Substitutions in a minibinder against a molybdate transport protein

The target is the molybdate transport system ATP-binding protein from Carboxydocella.

Target sequence: MLQANFYKKMPMYDLNVNFQITNEVLVIYGPSGAGKSTILHCIAGMVTPEKGLIKFGEKIFYSHKQGLQLPVRKRGIGFVFQEFALFPHLSVKENILYGMRRKGKTTVDFDEIIDILRIRPLLTSYPGSISGGEKQRVALARALVSAPDLLLMDEPMSALDWDLRKTIQRELKQMQKRWQIPMIVVTHDLQEGEYLADKMLLLEKGQQIWGRLA

Starting binder sequence: MSEAFYSLMMEYMIPVRAAMQAKDLEELIFVFKDMVSQLEELKKESTDPEEIKNIEELIEKTKEEIEKLQ

Predicted complex (target, then binder):
Amino acid sequence: MLQANFYKKMPMYDLNVNFQITNEVLVIYGPSGAGKSTILHCIAGMVTPEKGLIKFGEKIFYSHKQGLQLPVRKRGIGFVFQEFALFPHLSVKENILYGMRRKGKTTVDFDEIIDILRIRPLLTSYPGSISGGEKQRVALARALVSAPDLLLMDEPMSALDWDLRKTIQRELKQMQKRWQIPMIVVTHDLQEGEYLADKMLLLEKGQQIWGRLA
Amino acid sequence: MSEAFYSLMMEYMIPVRAAMQAKDLEELIFVFKDMVSQLEELKKESTDPEEIKNIEELIEKTKEEIEKLQ
């Protein structure tokens, strides 16, 4: 169970977050600048809140009260960045394989993920020679093959074709149910959000407005 | 790969992405040099021959990229 209860000061408003998720998909939906990515960055440890508690199971990611802040590398998070994050000097295959961790109970099938994301023809290519949509698929593959305990995705399908986007949305939902891990997806696409979400939060000027699930 | 190796790579994706987006070649070179230094330290701590081989290959490729960028 992920527990996030924190306050972060922003230039235009304050971000106030209070939610809990289990092995389910939380979608954070809202306009640009509402603080969606900042929530992910705080949970991942890339940004430090002013106050609060972020806890995953018995592991404390952040506690203002106890003066604790777990480094990003120790949080066990798979992260999909909005603008990718591929090592330019490594092939597509190498970028993905560095994400592949030895996990005792993982059932991740590398070849299955590569085929679903249509990456197999790209494996020997380098990031400089592939499109933004192809880069996004590679970044997503890297996060998925890592078999993370918690998956954070910042607009993970924004550069994908409509057809492939639908396929990947379906596969993510099935994969989450199989793996029983918490997932948080930040999106500005309401249809995508409604399809993926077990819970939906509408975020507006740093304030949570609980949305209704379909 | 060990969790230490994966975590190190995750940490370096952030500054590499930032340097590339800013088109800041000097910063990118600095980040790659720092990454090589940390990979050398991780190699010393590893007892898995397969992991050591992968770390050495990554160090070599990163050093080659640094040379190309300079």

Every structure and every change in binding described here comes from computation, not measurement.

1. What happens when the starting binder takes two substitutions, valine 16 to alanine and methionine 35 to isoleucine? Prediction: A large loss, so the starting design remains the incumbent, the best so far. Both original side chains rest against the target's Phe87, and the variant cannot be placed reliably on the target. Shorter side chains probably leave that ring poorly covered, though neither substitution is tested alone.

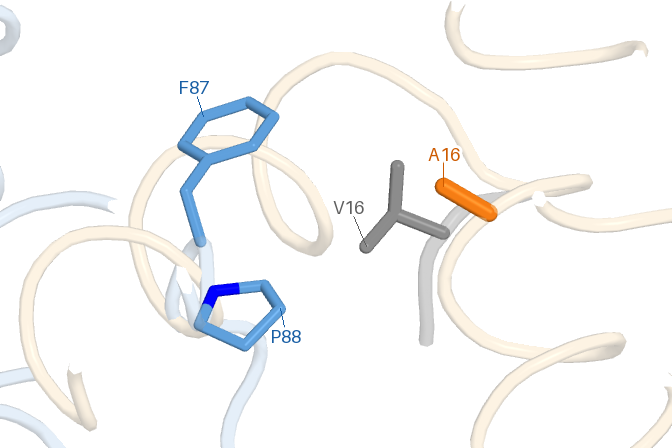
Valine 16 to alanine, overlaid on the earlier pose, with the old side chain gray, the new one orange, and target Phe87 and Pro88 blue. Only one of the repeated predictions is pictured each time, with dashes for its possible hydrogen bonds; the description keeps to bonds found in a majority of the models.

2. How does the binder fare with arginine 17 to lysine and glutamate 65 to glutamine? Prediction: The pair is computed to be neutral and is not kept. Lys17 retains the contact with target Ala85 and adds Glu83, while Gln65 lies against target His89 as glutamate did. These conservative replacements appear to do much the same jobs.

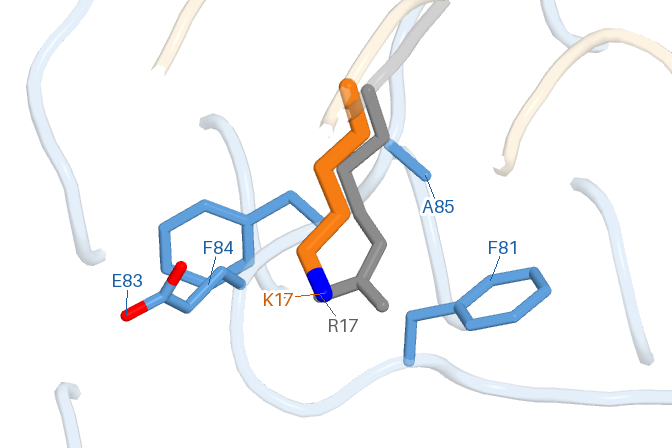
Arginine 17 to lysine, with target Phe81, Glu83 and Ala85.

3. What does leucine 58 to isoleucine do in the binder's third helix? Prediction: It is predicted to be harmless, and the incumbent stays. Leu58 touches target Leu90 and Tyr98, whereas Ile58 reaches only Leu90. Other contacts rearrange, with binder Tyr6 meeting Tyr98 and binder Lys61 hydrogen bonding to target Tyr126, which may compensate.

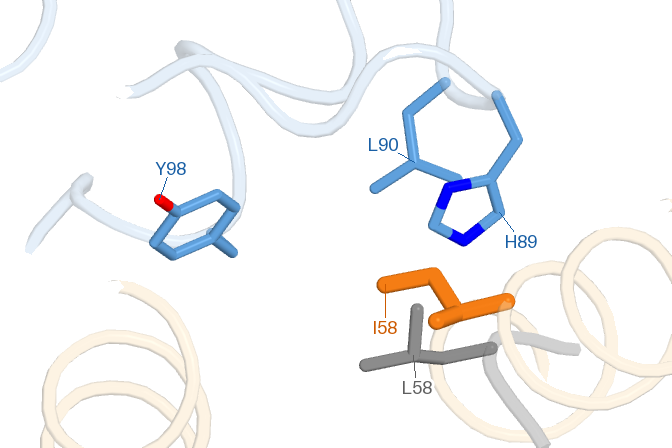
Leucine 58 to isoleucine, with target His89, Leu90 and Tyr98.

4. What follows from isoleucine 14 to valine with arginine 17 to alanine, both in the binder's first helix? Prediction: Little change is computed, and neither is kept. Val14 holds on to target Met46 but loses Phe81, which Ala17 now touches along with Ala85. Binder Gln21 loses its hydrogen bond to target Glu83. The long arginine side chain seems dispensable here.

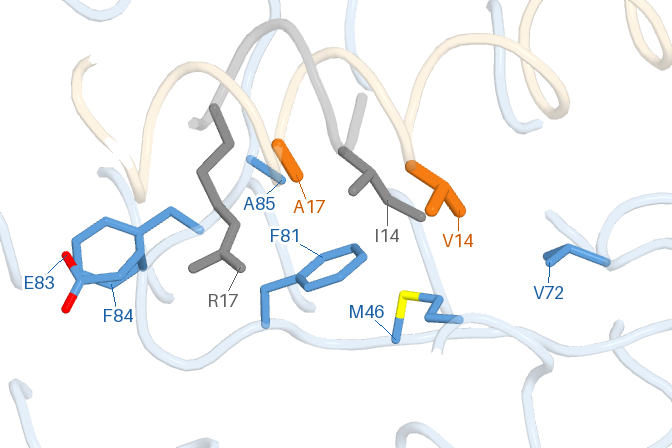
Isoleucine 14 to valine and arginine 17 to alanine, with target Met46, Phe81 and Ala85.

5. How does serine 7 to aspartate affect the binder? Prediction: The substitution is computed to be neutral, so serine stays. Ser7 hydrogen bonds to the backbone of target Arg73. Asp7 still leans on that arginine but loses the bond and forms no salt bridge, so the added charge seems to find no useful partner.

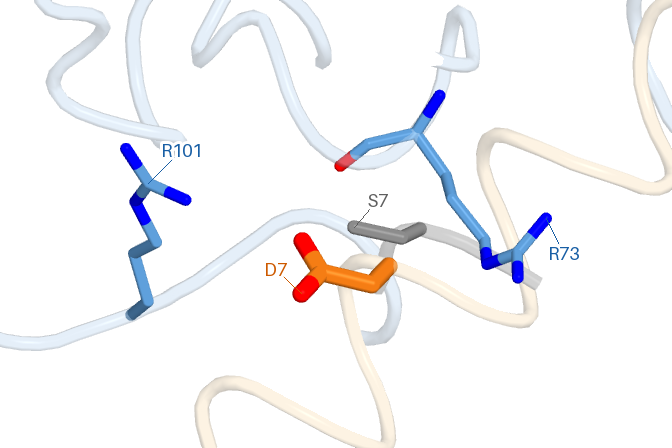
Serine 7 to aspartate, with target Arg73 and Arg101.

6. What comes of tyrosine 6 to proline, early in the binder's first helix? Prediction: A large predicted gain makes this variant the incumbent. Tyr6 hydrogen bonds to the backbone of target Ile77 and touches Gly99, Arg101 and Ser146, while Pro6 nestles against Gly99, Met100 and Arg101. Binder Ser7 gains a hydrogen bond to Arg101, and binder Ile14 and Asn54 reach target Val72 and Tyr98, respectively. Proline is often tolerated in a helix's first turn, and its compact ring may let the binder seat better.

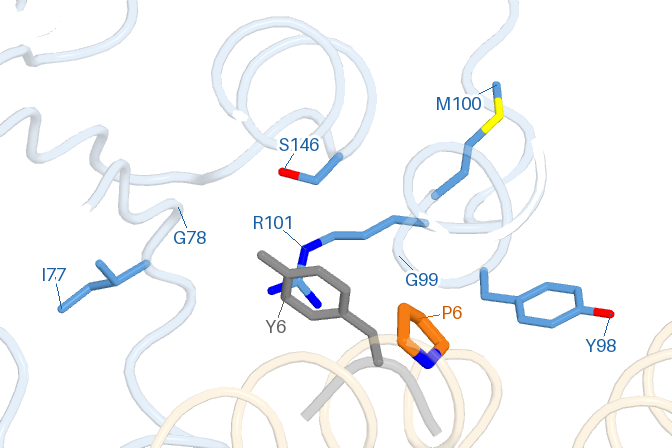
Tyrosine 6 to proline, with target Ile77, Gly99, Met100, Arg101 and Ser146.

7. What is the effect of changing binder leucine 58 to glutamate? Prediction: It is computed to be strongly unfavorable and is dropped. Leucine lies against target Leu90 and Tyr98, but with glutamate no dependable bound arrangement emerges. Since isoleucine was tolerated, the likely cost is burying a charge against a hydrophobic patch.

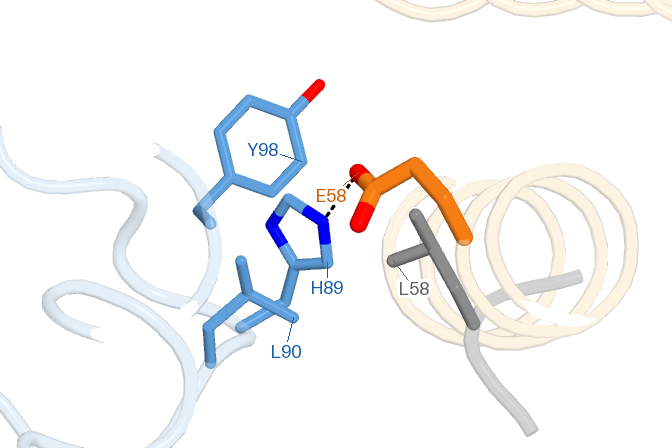
Leucine 58 to glutamate, with target His89, Leu90 and Tyr98.

8. How does the binder respond to isoleucine 14 to proline? Prediction: This is predicted to be very harmful, and the incumbent stands. Ile14 contacts target Met46 and Val72, whereas Pro14 touches Phe81 instead, and the hydrogen bond from binder Ser7 to target Arg101 disappears. Proline lacks a backbone amide hydrogen, so this far into the helix it probably distorts the binding face.

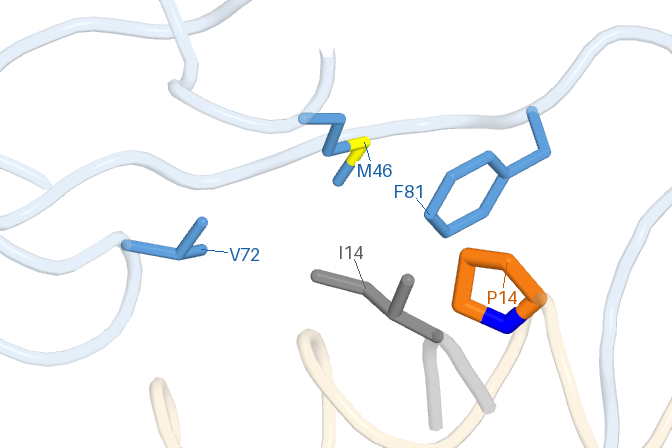
Isoleucine 14 to proline, with target Met46, Val72 and Phe81.

9. What do methionine 9 to arginine and arginine 17 to histidine do to the binder together? Prediction: They bring a large predicted loss and are not kept. Arg9 retains methionine's contacts with target Phe87 and Tyr98, hydrogen bonds to the Asn95 backbone and comes up against Arg142. His17 keeps the hydrogen bond to the backbone of target Glu83 but loses Phe81, and the binder shifts position. A positive charge among aromatic rings and beside another arginine is a plausible cause, although this trial cannot separate the substitutions.

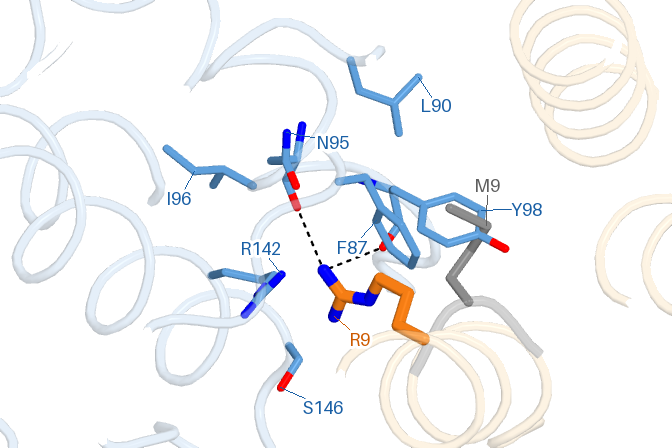
Methionine 9 to arginine, with target Phe87, Asn95, Tyr98 and Arg142.

10. What happens when binder serine 7 to aspartate is paired with methionine 20 to glutamate? Prediction: The pair is predicted to be helpful, and both enter the incumbent. Asp7 stays against target Arg73 and replaces serine's hydrogen bond to Arg101 with a salt bridge. Glu20 touches target Pro88 as methionine did. The bridge was absent in trial 5, before Pro6 arrived, and may explain the difference, but Glu20 could also contribute.

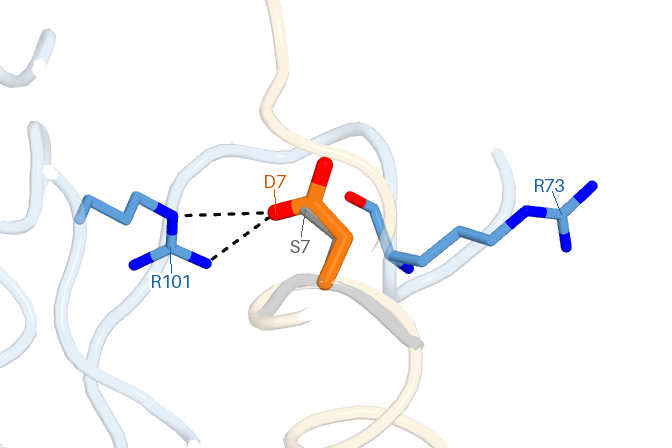
Serine 7 to aspartate, with target Arg73 and Arg101.

11. How does the binder fare with arginine 17 to histidine and glutamate 45 to lysine? Prediction: The combination is computed to be favorable and becomes the incumbent. His17 trades a salt bridge with target Glu83 for simple contact while keeping Phe81 and Ala85, and binder Gln21 also settles against Glu83. Lys45, in the second helix, has no lasting contact with the target. Histidine may fit more snugly, or lysine may act indirectly. Either way, Arg9 now looks the likelier problem in trial 9.

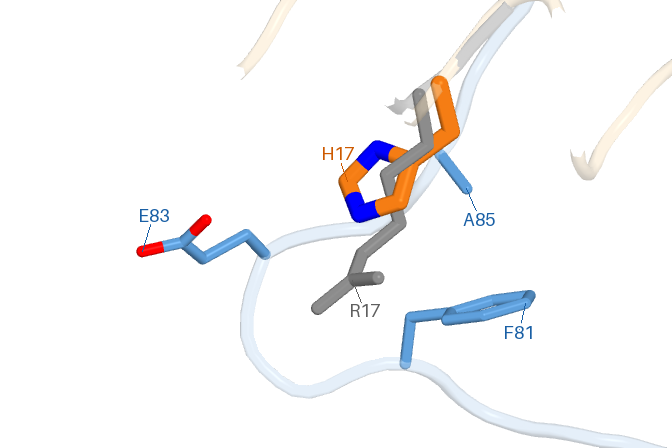
Arginine 17 to histidine, with target Phe81, Glu83 and Ala85.

12. What results from alanine 18 to arginine with asparagine 54 to isoleucine in the binder? Prediction: A large loss is predicted, and both are discarded. Ala18 makes no consistent target contact, while Asn54 sits against target Tyr98. The variant has no trustworthy docked structure, so contacts cannot show which substitution is responsible.

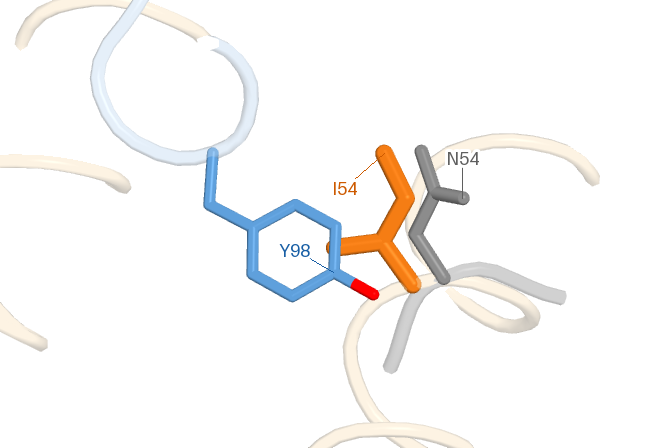
Asparagine 54 to isoleucine, overlaid on the earlier pose, with target Tyr98.

13. What does alanine 4 to proline do at the start of the binder's first helix? Prediction: It is predicted to be harmful, so alanine stays. Neither residue steadily touches the target. Binder Pro6 gains contact with target Met100, while binder Lys61 loses its hydrogen bond to target Tyr126. These indirect changes do not clearly explain the loss.

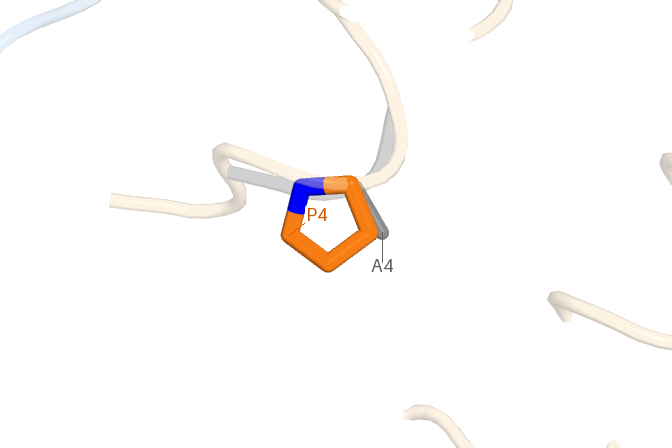
Alanine 4 to proline, with no target residue near enough to draw.

14. What follows from changing binder leucine 58 to aspartate? Prediction: The result is computed to be strongly unfavorable, and leucine is retained. In place of a complex with Leu58 against target Leu90 and Tyr98, the calculation gives no convincing placement. As with glutamate, a carboxylate seems ill suited to this nonpolar surface.

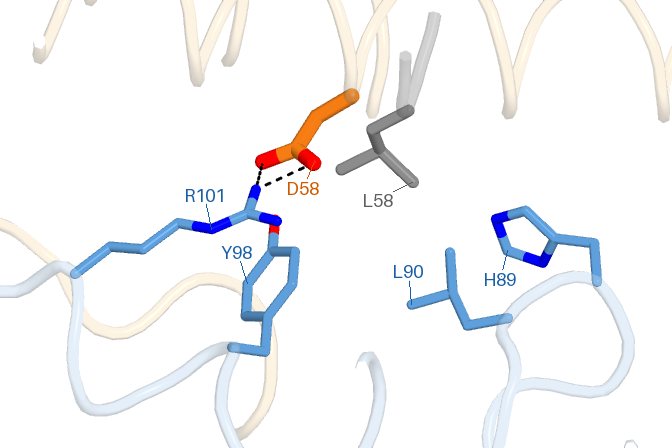
Leucine 58 to aspartate, with target His89, Leu90 and Tyr98.

15. How does the binder respond to isoleucine 14 to valine alone? Prediction: It is predicted to be harmless but is not adopted. Valine, shorter by a carbon, keeps target Met46 and lets go of Val72. That contact appears expendable, which supports backbone distortion as the trouble with proline here.

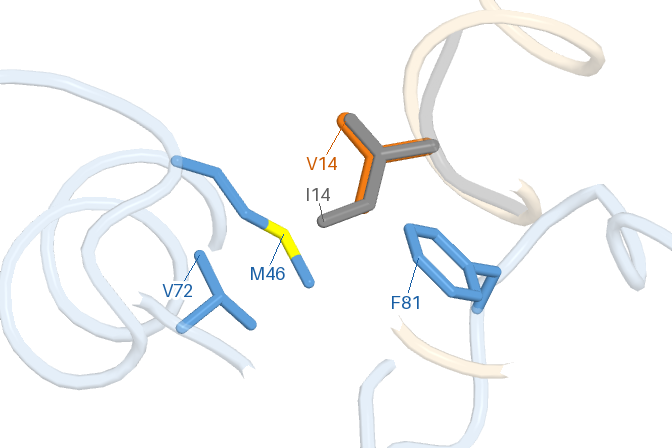
Isoleucine 14 to valine, with target Met46, Val72 and Phe81.

16. What if binder isoleucine 14 to valine comes with glutamate 57 to methionine? Prediction: A predicted loss leaves the incumbent in place. Val14 keeps target Met46 and swaps Val72 for Phe81. Met57 removes a negative charge near target Glu94 but only grazes that residue and Tyr98. Binder Met13 and Gln21 lose their packing against target Ala85 and Glu83, respectively. Valine alone was neutral, so suspicion falls on Met57 or the combination, despite the apparent relief of repulsion.

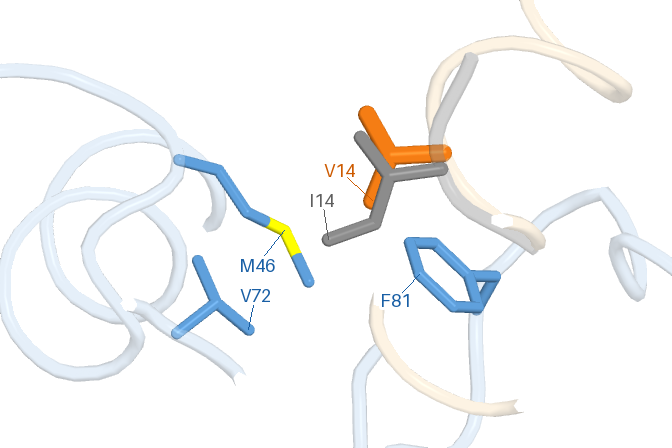
Isoleucine 14 to valine in the paired variant, with target Met46, Val72 and Phe81.

17. What comes of glutamate 11 to aspartate with histidine 17 to tyrosine in the binder? Prediction: The pair is predicted to be very harmful and is not kept. Asp11 preserves the salt bridge to target Arg73, and Tyr17 meets target Phe81, Glu83 and Ala85 just as histidine does. Binder Met13 loses target Ala85, and binder Met10 gains Arg73. Such modest changes do not account for so large a loss.

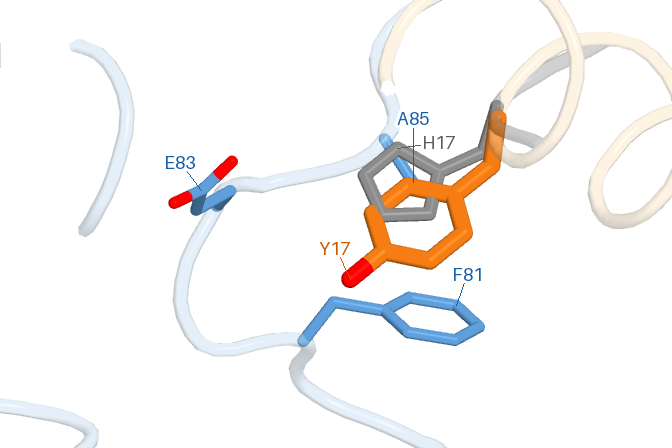
Histidine 17 to tyrosine, with target Phe81, Glu83 and Ala85.

The best design overall is the incumbent from trial 11, a large predicted gain over the start, with a confidently modelled interface. It carries tyrosine 6 to proline, serine 7 to aspartate, arginine 17 to histidine, methionine 20 to glutamate and glutamate 45 to lysine.

Final binder sequence: MSEAFPDLMMEYMIPVHAAEQAKDLEELIFVFKDMVSQLEELKKKSTDPEEIKNIEELIEKTKEEIEKLQ

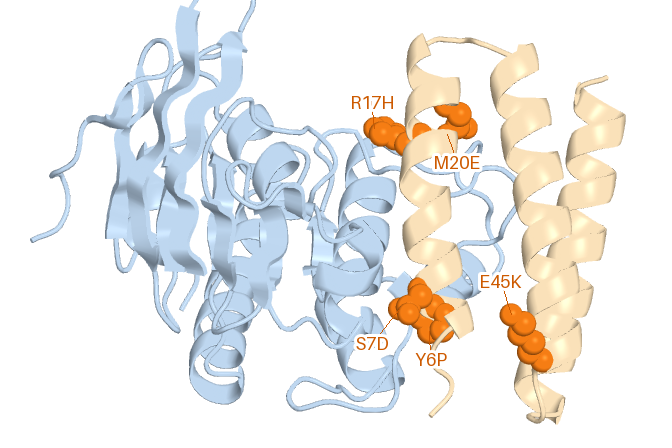
The final complex, with the target pale blue, the binder pale orange, and side chains that differ from the start as orange spheres.

The predictions favor a binder that covers the target's Phe87, Leu90 and Tyr98 with hydrophobic side chains. Binder Met9, Tyr12, Met13, Val16 and Met35 surround Phe87, while Phe5, Met9 and Leu58 meet Tyr98. Binder position 58 suits leucine or isoleucine, and position 14, facing target Met46, suits isoleucine or valine.

Around this core, the clearest predicted gain comes from proline at binder position 6, against target Gly99 and Arg101. Acidic residues at binder positions 7 and 11 pair with target Arg101 and Arg73, respectively. Position 17 accepts several side chains, with histidine in the best design. Asp7, His17, Glu20 and Lys45 are favored only as members of pairs.

The predictions argue against acidic residues at binder position 58 and proline at 4 or 14. On the less certain evidence of paired substitutions, they also discourage shortening positions 16 and 35 together, arginine at 9, methionine at 57, Arg18 with Ile54, and Asp11 with Tyr17.